# Reading a nanobody interface on a RelE/ParE family toxin

The target is a RelE/ParE family toxin from a type II toxin-antitoxin system: MRLFMFTSQAKDDLHAFAGDEAGSKLPSKYAPWGLTGTLGSRESPPHKFPRKAIEQAISTDGFQLWRMKSKG

The starting binder is a nanobody: DVQLVESGGGLVHPGGSLRLSCAASGRTFGIPAMGWFRQAPGKDREFVAAIILSNGPTYYADSVQGRFTISRDNDKNSVYLQMNSLKPEDTAVYYCAAVDASESFNLLFFYDYWGRGTQVTVSS

Numbering is sequential along each chain, with no antibody scheme. Every complex here is modelled, so structures and binding outcomes are predictions rather than measurements.

The site includes the target's Gln64–Arg67 strand, the following Met68 and Lys69, the His47–Pro50 loop and the helix bearing Ala53. The binder meets it with CDR3, several framework residues and one CDR2 residue. Each mutant is compared with the parent sequence, meaning the best design so far.

## p.Ser104Glu

Is complex formation favoured or disfavoured by p.Ser104Glu?

Result: Neither, the prediction says. CDR3's Ser104 has no steady contact, while glutamate forms a salt bridge with the target's Lys29. Exposed charge pairs often gain little over contact with water, which may explain the tie.

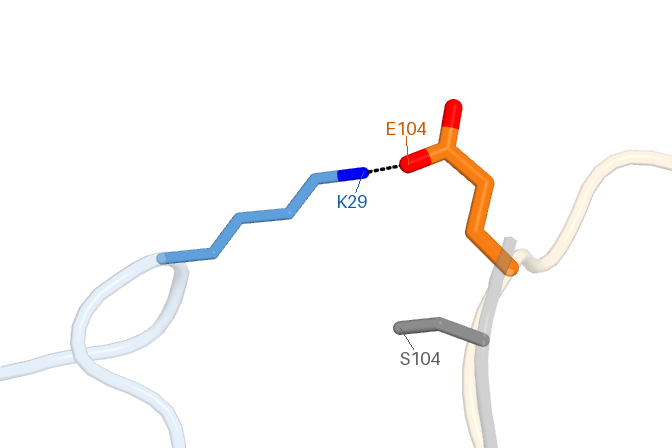
The p.Ser104Glu site near Lys29, with the old side chain gray, the new one orange and target residues blue. Each close-up shows one of several predicted models, with close polar atoms joined by dashes; a bond that most other predictions lack is treated as absent in the text.

## p.Phe109Met + p.Phe110Gly

Imagine both substitutions in CDR3. How would affinity compare?

Result: Predicted affinity is comparable. Phe109 lies against the target's Phe49, Pro50, Ala53, Gln64 and Trp66; methionine, also large and nonpolar, keeps these except Ala53 and adds Ile54. Gly110 gives up packing on the target's Leu14 and Leu65, but the binder's Leu107 reaches Leu65 and its Asn106 changes hydrogen-bond partners. Gains may offset losses.

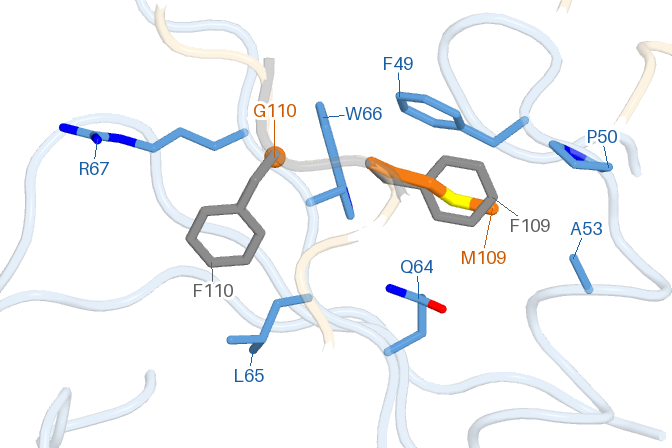
The p.Phe109Met + p.Phe110Gly sites with target Phe49, Pro50, Leu65 and Trp66.

## p.Asn106Gly

Is this mutant a weaker or stronger partner?

Result: Apparently neither, in the model. CDR3 loses Asn106's hydrogen bond to the target's Gln64, but the backbone of the binder's Phe105 bonds to Gln64 instead, perhaps compensating.

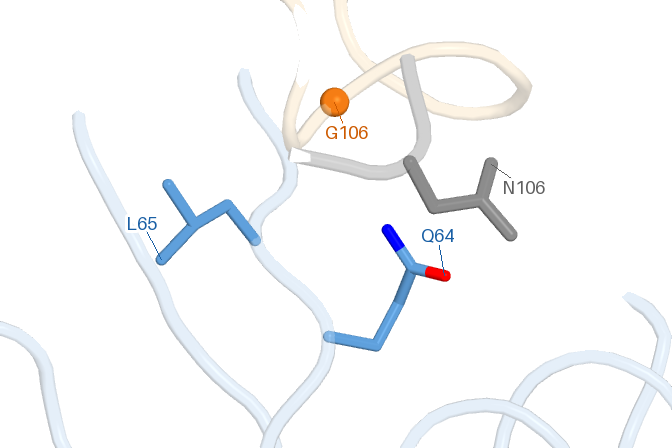
The p.Asn106Gly site near target Gln64 and Leu65, with the old binder laid onto the new pose.

## p.Asn106Glu

Does p.Asn106Glu leave binding better or worse?

Result: Predicted binding looks about equal. Glutamate only grazes the target's Asp61 and Gln64. The hydrogen bond goes without replacement, suggesting it contributes little.

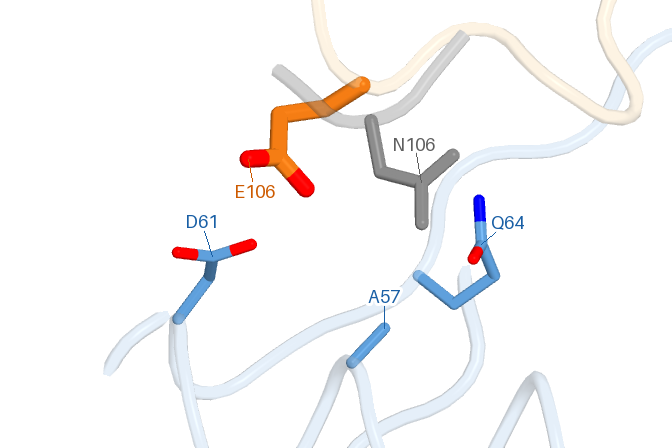
The p.Asn106Glu site with target Ala57, Asp61 and Gln64.

## p.Phe105Ile

Would this mutant be preferred over the parent sequence?

Result: No; neither is predicted to bind better. CDR3's Phe105 rests on the target's Pro27, Tyr30, Phe63 and Leu65, whereas the smaller isoleucine just brushes the last two. The binder's Asn106 picks up Phe63, possibly softening the loss.

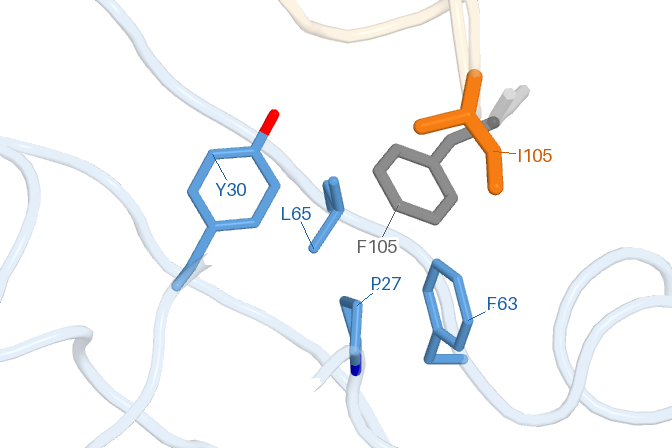
The p.Phe105Ile site with target Pro27, Tyr30, Phe63 and Leu65.

## p.Tyr59Arg

Would you keep this CDR2 substitution or drop it?

Result: Either way; predicted binding doesn't shift. Both side chains lean on the target's Ala53, and arginine's charge finds no partner. The parent sequence stays.

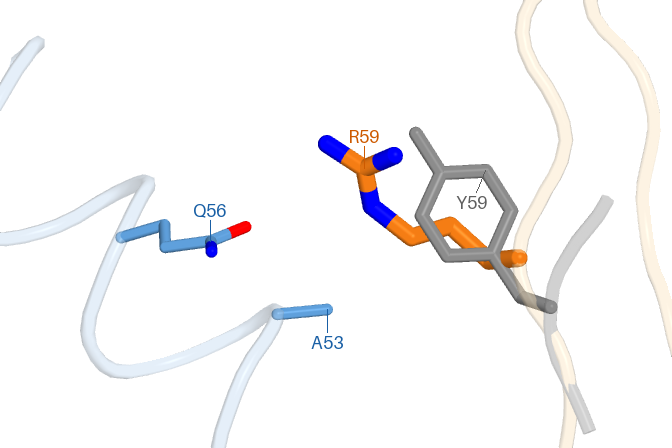
The p.Tyr59Arg site with target Ala53 and Gln56.

## p.Asn106His

Does p.Asn106His favour or disfavour complex formation?

Result: Predicted formation is unaffected. Histidine trades the hydrogen bond to the target's Gln64 for one to Asp61 and packs against Ala57 and Gln64, while the binder's Tyr59 leaves Ala53. More contacts at one position need not mean a better complex.

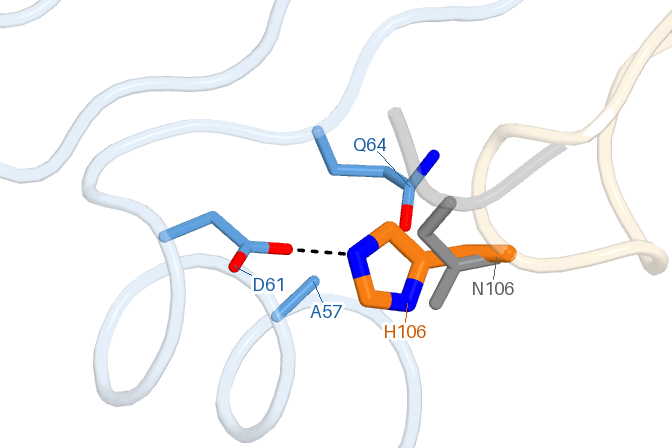
The p.Asn106His site with target Ala57, Asp61 and Gln64.

## p.Phe109Glu

Imagine only p.Phe109Glu differs from the parent sequence. How would affinity compare?

Result: Predicted affinity is lower. Glutamate keeps the backbone hydrogen bond to the target's Arg67, but of the ring's packing partners only Phe49 remains. A charged group probably suits this largely nonpolar patch poorly.

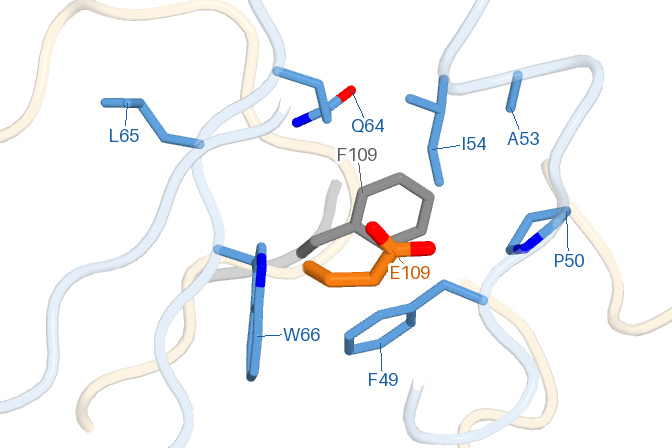
The p.Phe109Glu site with target Phe49, Pro50, Ala53 and Trp66.

## p.Glu103Phe

Does p.Glu103Phe make a weaker or stronger partner?

Result: Neither, by prediction. CDR3's Glu103 has a salt bridge to the target's Lys29 and a hydrogen bond to Tyr30. Phenylalanine can make neither and only skims Tyr30 and Arg67, so those polar links seem dispensable.

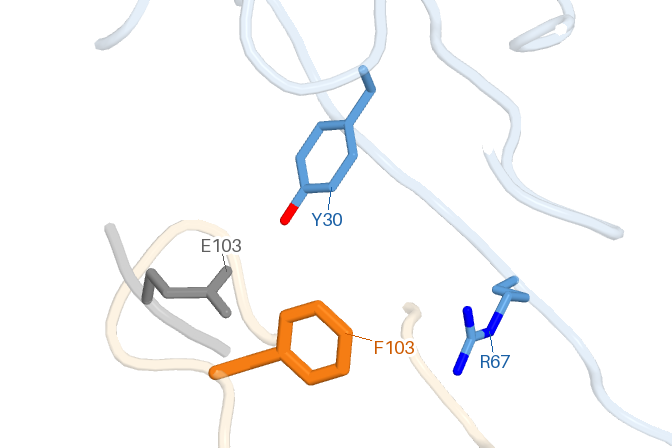
The p.Glu103Phe site near target Tyr30 and Arg67, with the old binder laid onto the new pose.

## p.Tyr113Phe

Is binding better or worse with p.Tyr113Phe?

Result: It is computed to be about equal. Neither ring at this CDR3 position holds a steady target contact, and new packing between the binder's Glu103 and the target's Tyr30 brings no evident benefit.

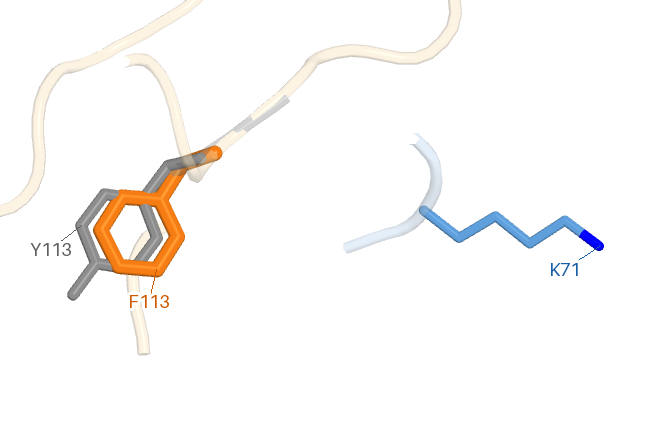
The p.Tyr113Phe site with target Lys71.

## p.Asn106Thr

Would p.Asn106Thr be preferred for engaging the target?

Result: No; the prediction is a tie. Threonine rests against the target's Gln64 without hydrogen-bonding to it. Position 106 appears to tolerate very different side chains.

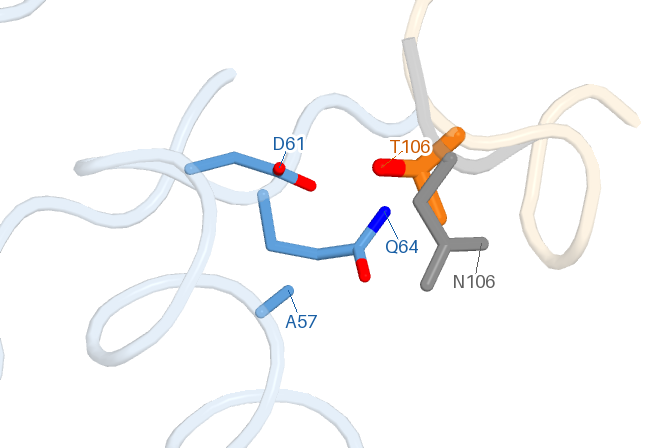
The p.Asn106Thr site with target Ala57, Asp61 and Gln64.

## p.Tyr111Phe

Would you keep this mutant or drop it?

Result: Keep it; predicted binding improves. This CDR3 residue bonds backbone to backbone with the target's Arg67 and Lys69, with or without its hydroxyl. The binder's neighbouring Phe110 gains contact with the target's Lys11, hinting at a subtle loop adjustment, though the cause is uncertain. This becomes the parent sequence.

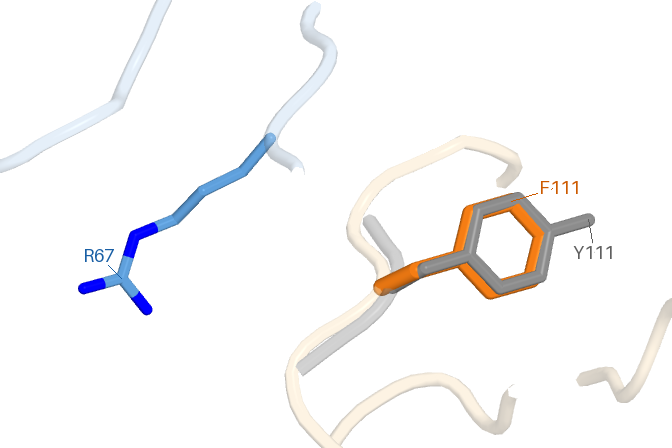
The p.Tyr111Phe site with target Arg67.

## p.Glu103Asp

Is complex formation favoured or disfavoured by p.Glu103Asp?

Result: Neither, in the model. In the new parent sequence, Glu103 only hydrogen-bonds to the target's Tyr30. The shorter aspartate keeps that bond and restores the Lys29 salt bridge, which again seems to add little.

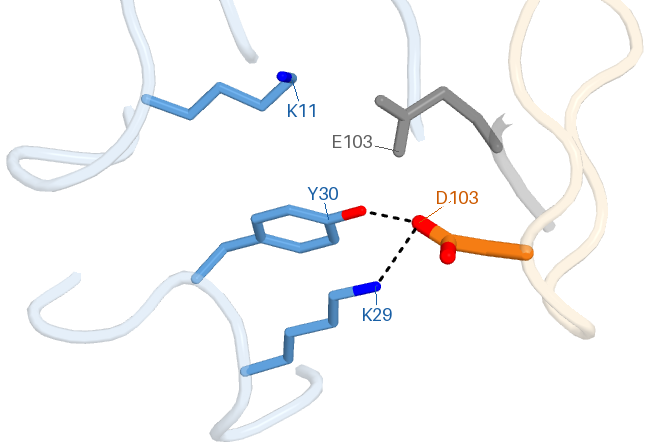
The p.Glu103Asp site with target Lys11, Lys29 and Tyr30.

## p.Phe109His

Imagine histidine at position 109. How would affinity compare?

Result: Predicted affinity is far lower. Histidine loses the packing on the target's Phe49, Pro50 and Ala53 and the backbone bond to Arg67, merely grazing Gln64, Leu65 and Trp66. A smaller, polar ring is apparently no substitute for phenylalanine.

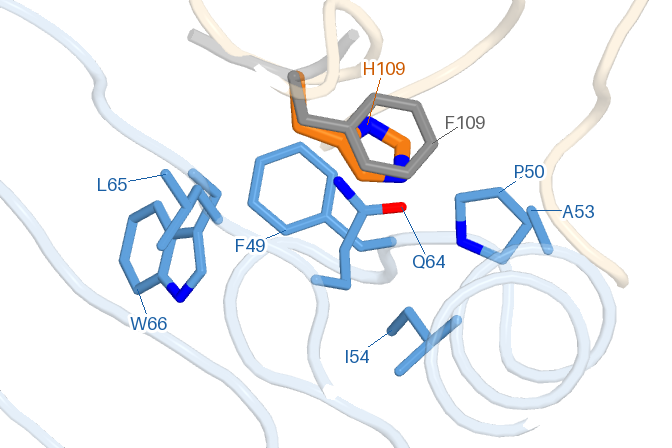
The p.Phe109His site with target Phe49, Pro50, Gln64 and Trp66.

## p.Phe109Ala + p.Phe110Leu

Is this double mutant a weaker or stronger partner?

Result: Weaker, the prediction indicates. Ala109 keeps its backbone bond but packs only on the target's Phe49 and Trp66. Position 110 moves from the target's Lys11, Leu14 and Arg67 to Leu65 and Trp66, and the binder's Phe111 loses its bond to Lys69. Lost bulk at 109 is a plausible cause, though not isolated here.

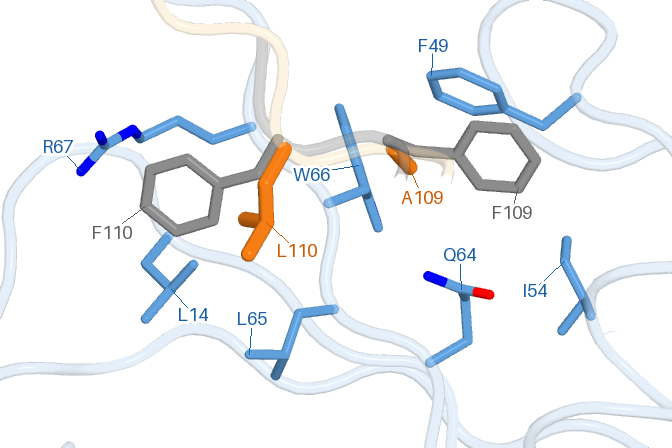
The p.Phe109Ala + p.Phe110Leu sites with target Leu14, Phe49, Leu65 and Trp66.

## p.Tyr59Val + p.Phe110Leu

Do these substitutions leave binding better or worse?

Result: Far better, as predicted. The compact Val59 sits on the target's Pro50 instead of Ala53, and Leu110 again moves onto Leu65 and Trp66, now with Phe109 intact. The binder's Asn106 adds hydrogen bonds involving backbone with the target's Gln64 and Leu65, and framework Asp44 bonds to the target's His47. The binder may seat more snugly, but neither substitution can be credited alone. Both join the parent sequence.

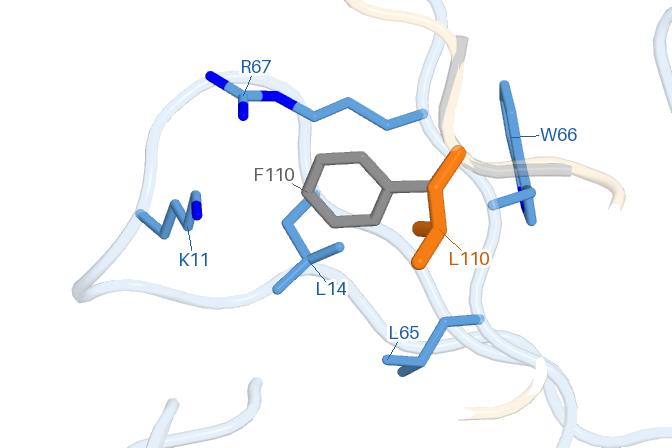
The p.Phe110Leu site with target Lys11, Leu14, Leu65, Trp66 and Arg67.

## p.Phe109Leu + p.Asp112Glu

Would this mutant be preferred over the parent sequence?

Result: No, the parent sequence is predicted to bind better. Leu109 stays nonpolar but no longer reaches the target's Pro50 and Ala53. In CDR3, Glu112 keeps the salt bridge to the target's Arg67 and packs there instead of on Lys69. Either change could be responsible.

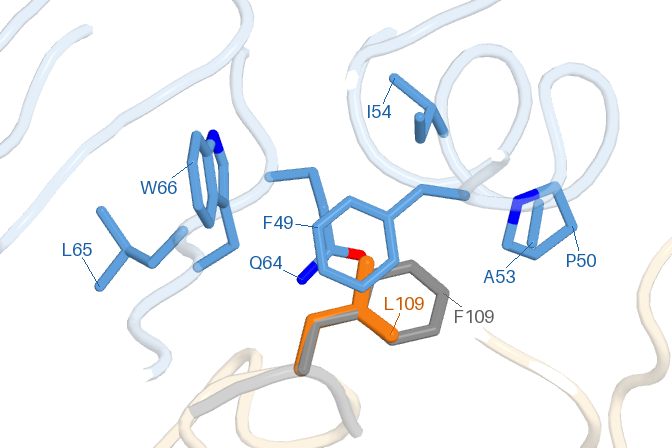
The p.Phe109Leu site with target Phe49, Pro50, Ala53 and Trp66.

## p.Leu107Tyr

Would you keep p.Leu107Tyr or drop it?

Result: Keep it; computed binding improves. Neither side chain at this CDR3 position steadily touches the target. The binder's Glu103 regains the target's Lys29 and its Phe105 meets Asp61, while the Asp44 bond and Asn106's backbone bond to Gln64 disappear. These contacts don't clearly explain the gain; tyrosine may influence the loop's shape. The substitution is carried forward.

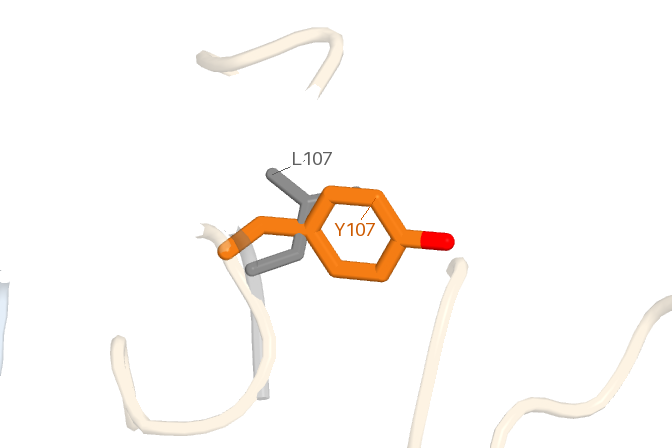
The p.Leu107Tyr site, with no target residue close enough to draw.

## What this target wants

The best design carries p.Tyr59Val + p.Leu107Tyr + p.Phe110Leu + p.Tyr111Phe, and its confidently modelled complex is predicted to be far better than the starting one: DVQLVESGGGLVHPGGSLRLSCAASGRTFGIPAMGWFRQAPGKDREFVAAIILSNGPTVYADSVQGRFTISRDNDKNSVYLQMNSLKPEDTAVYYCAAVDASESFNYLFLFDYWGRGTQVTVSS

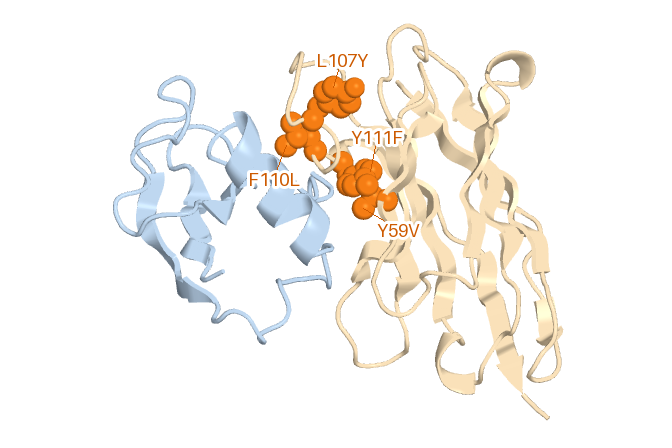
The final complex, with the target pale blue, the binder pale orange and side chains that differ from the start as orange spheres.

The predictions favor a large nonpolar side chain at binder position 109, covering the target's Phe49, Pro50 and Trp66. Phenylalanine serves well, and methionine holds level when paired with Gly110. Around it, the binder's 109 and 111 make backbone bonds to the target's Arg67–Lys69 stretch, and Asp112 pairs with Arg67. Framework Phe37, Phe47 and Trp114 provide packing on the target's Phe49, Pro50 and Met68, though none is tested by substitution.

The models also favor nonpolar Val59 and Leu110 together, phenylalanine at 111 and tyrosine at 107, the last two perhaps acting indirectly. Positions 103–106 tolerate the changes tried, and added salt bridges to the target's Lys29 bring no predicted gain by themselves. Above all, the predictions argue against charged or polar side chains at 109 and, less certainly, against smaller nonpolar ones.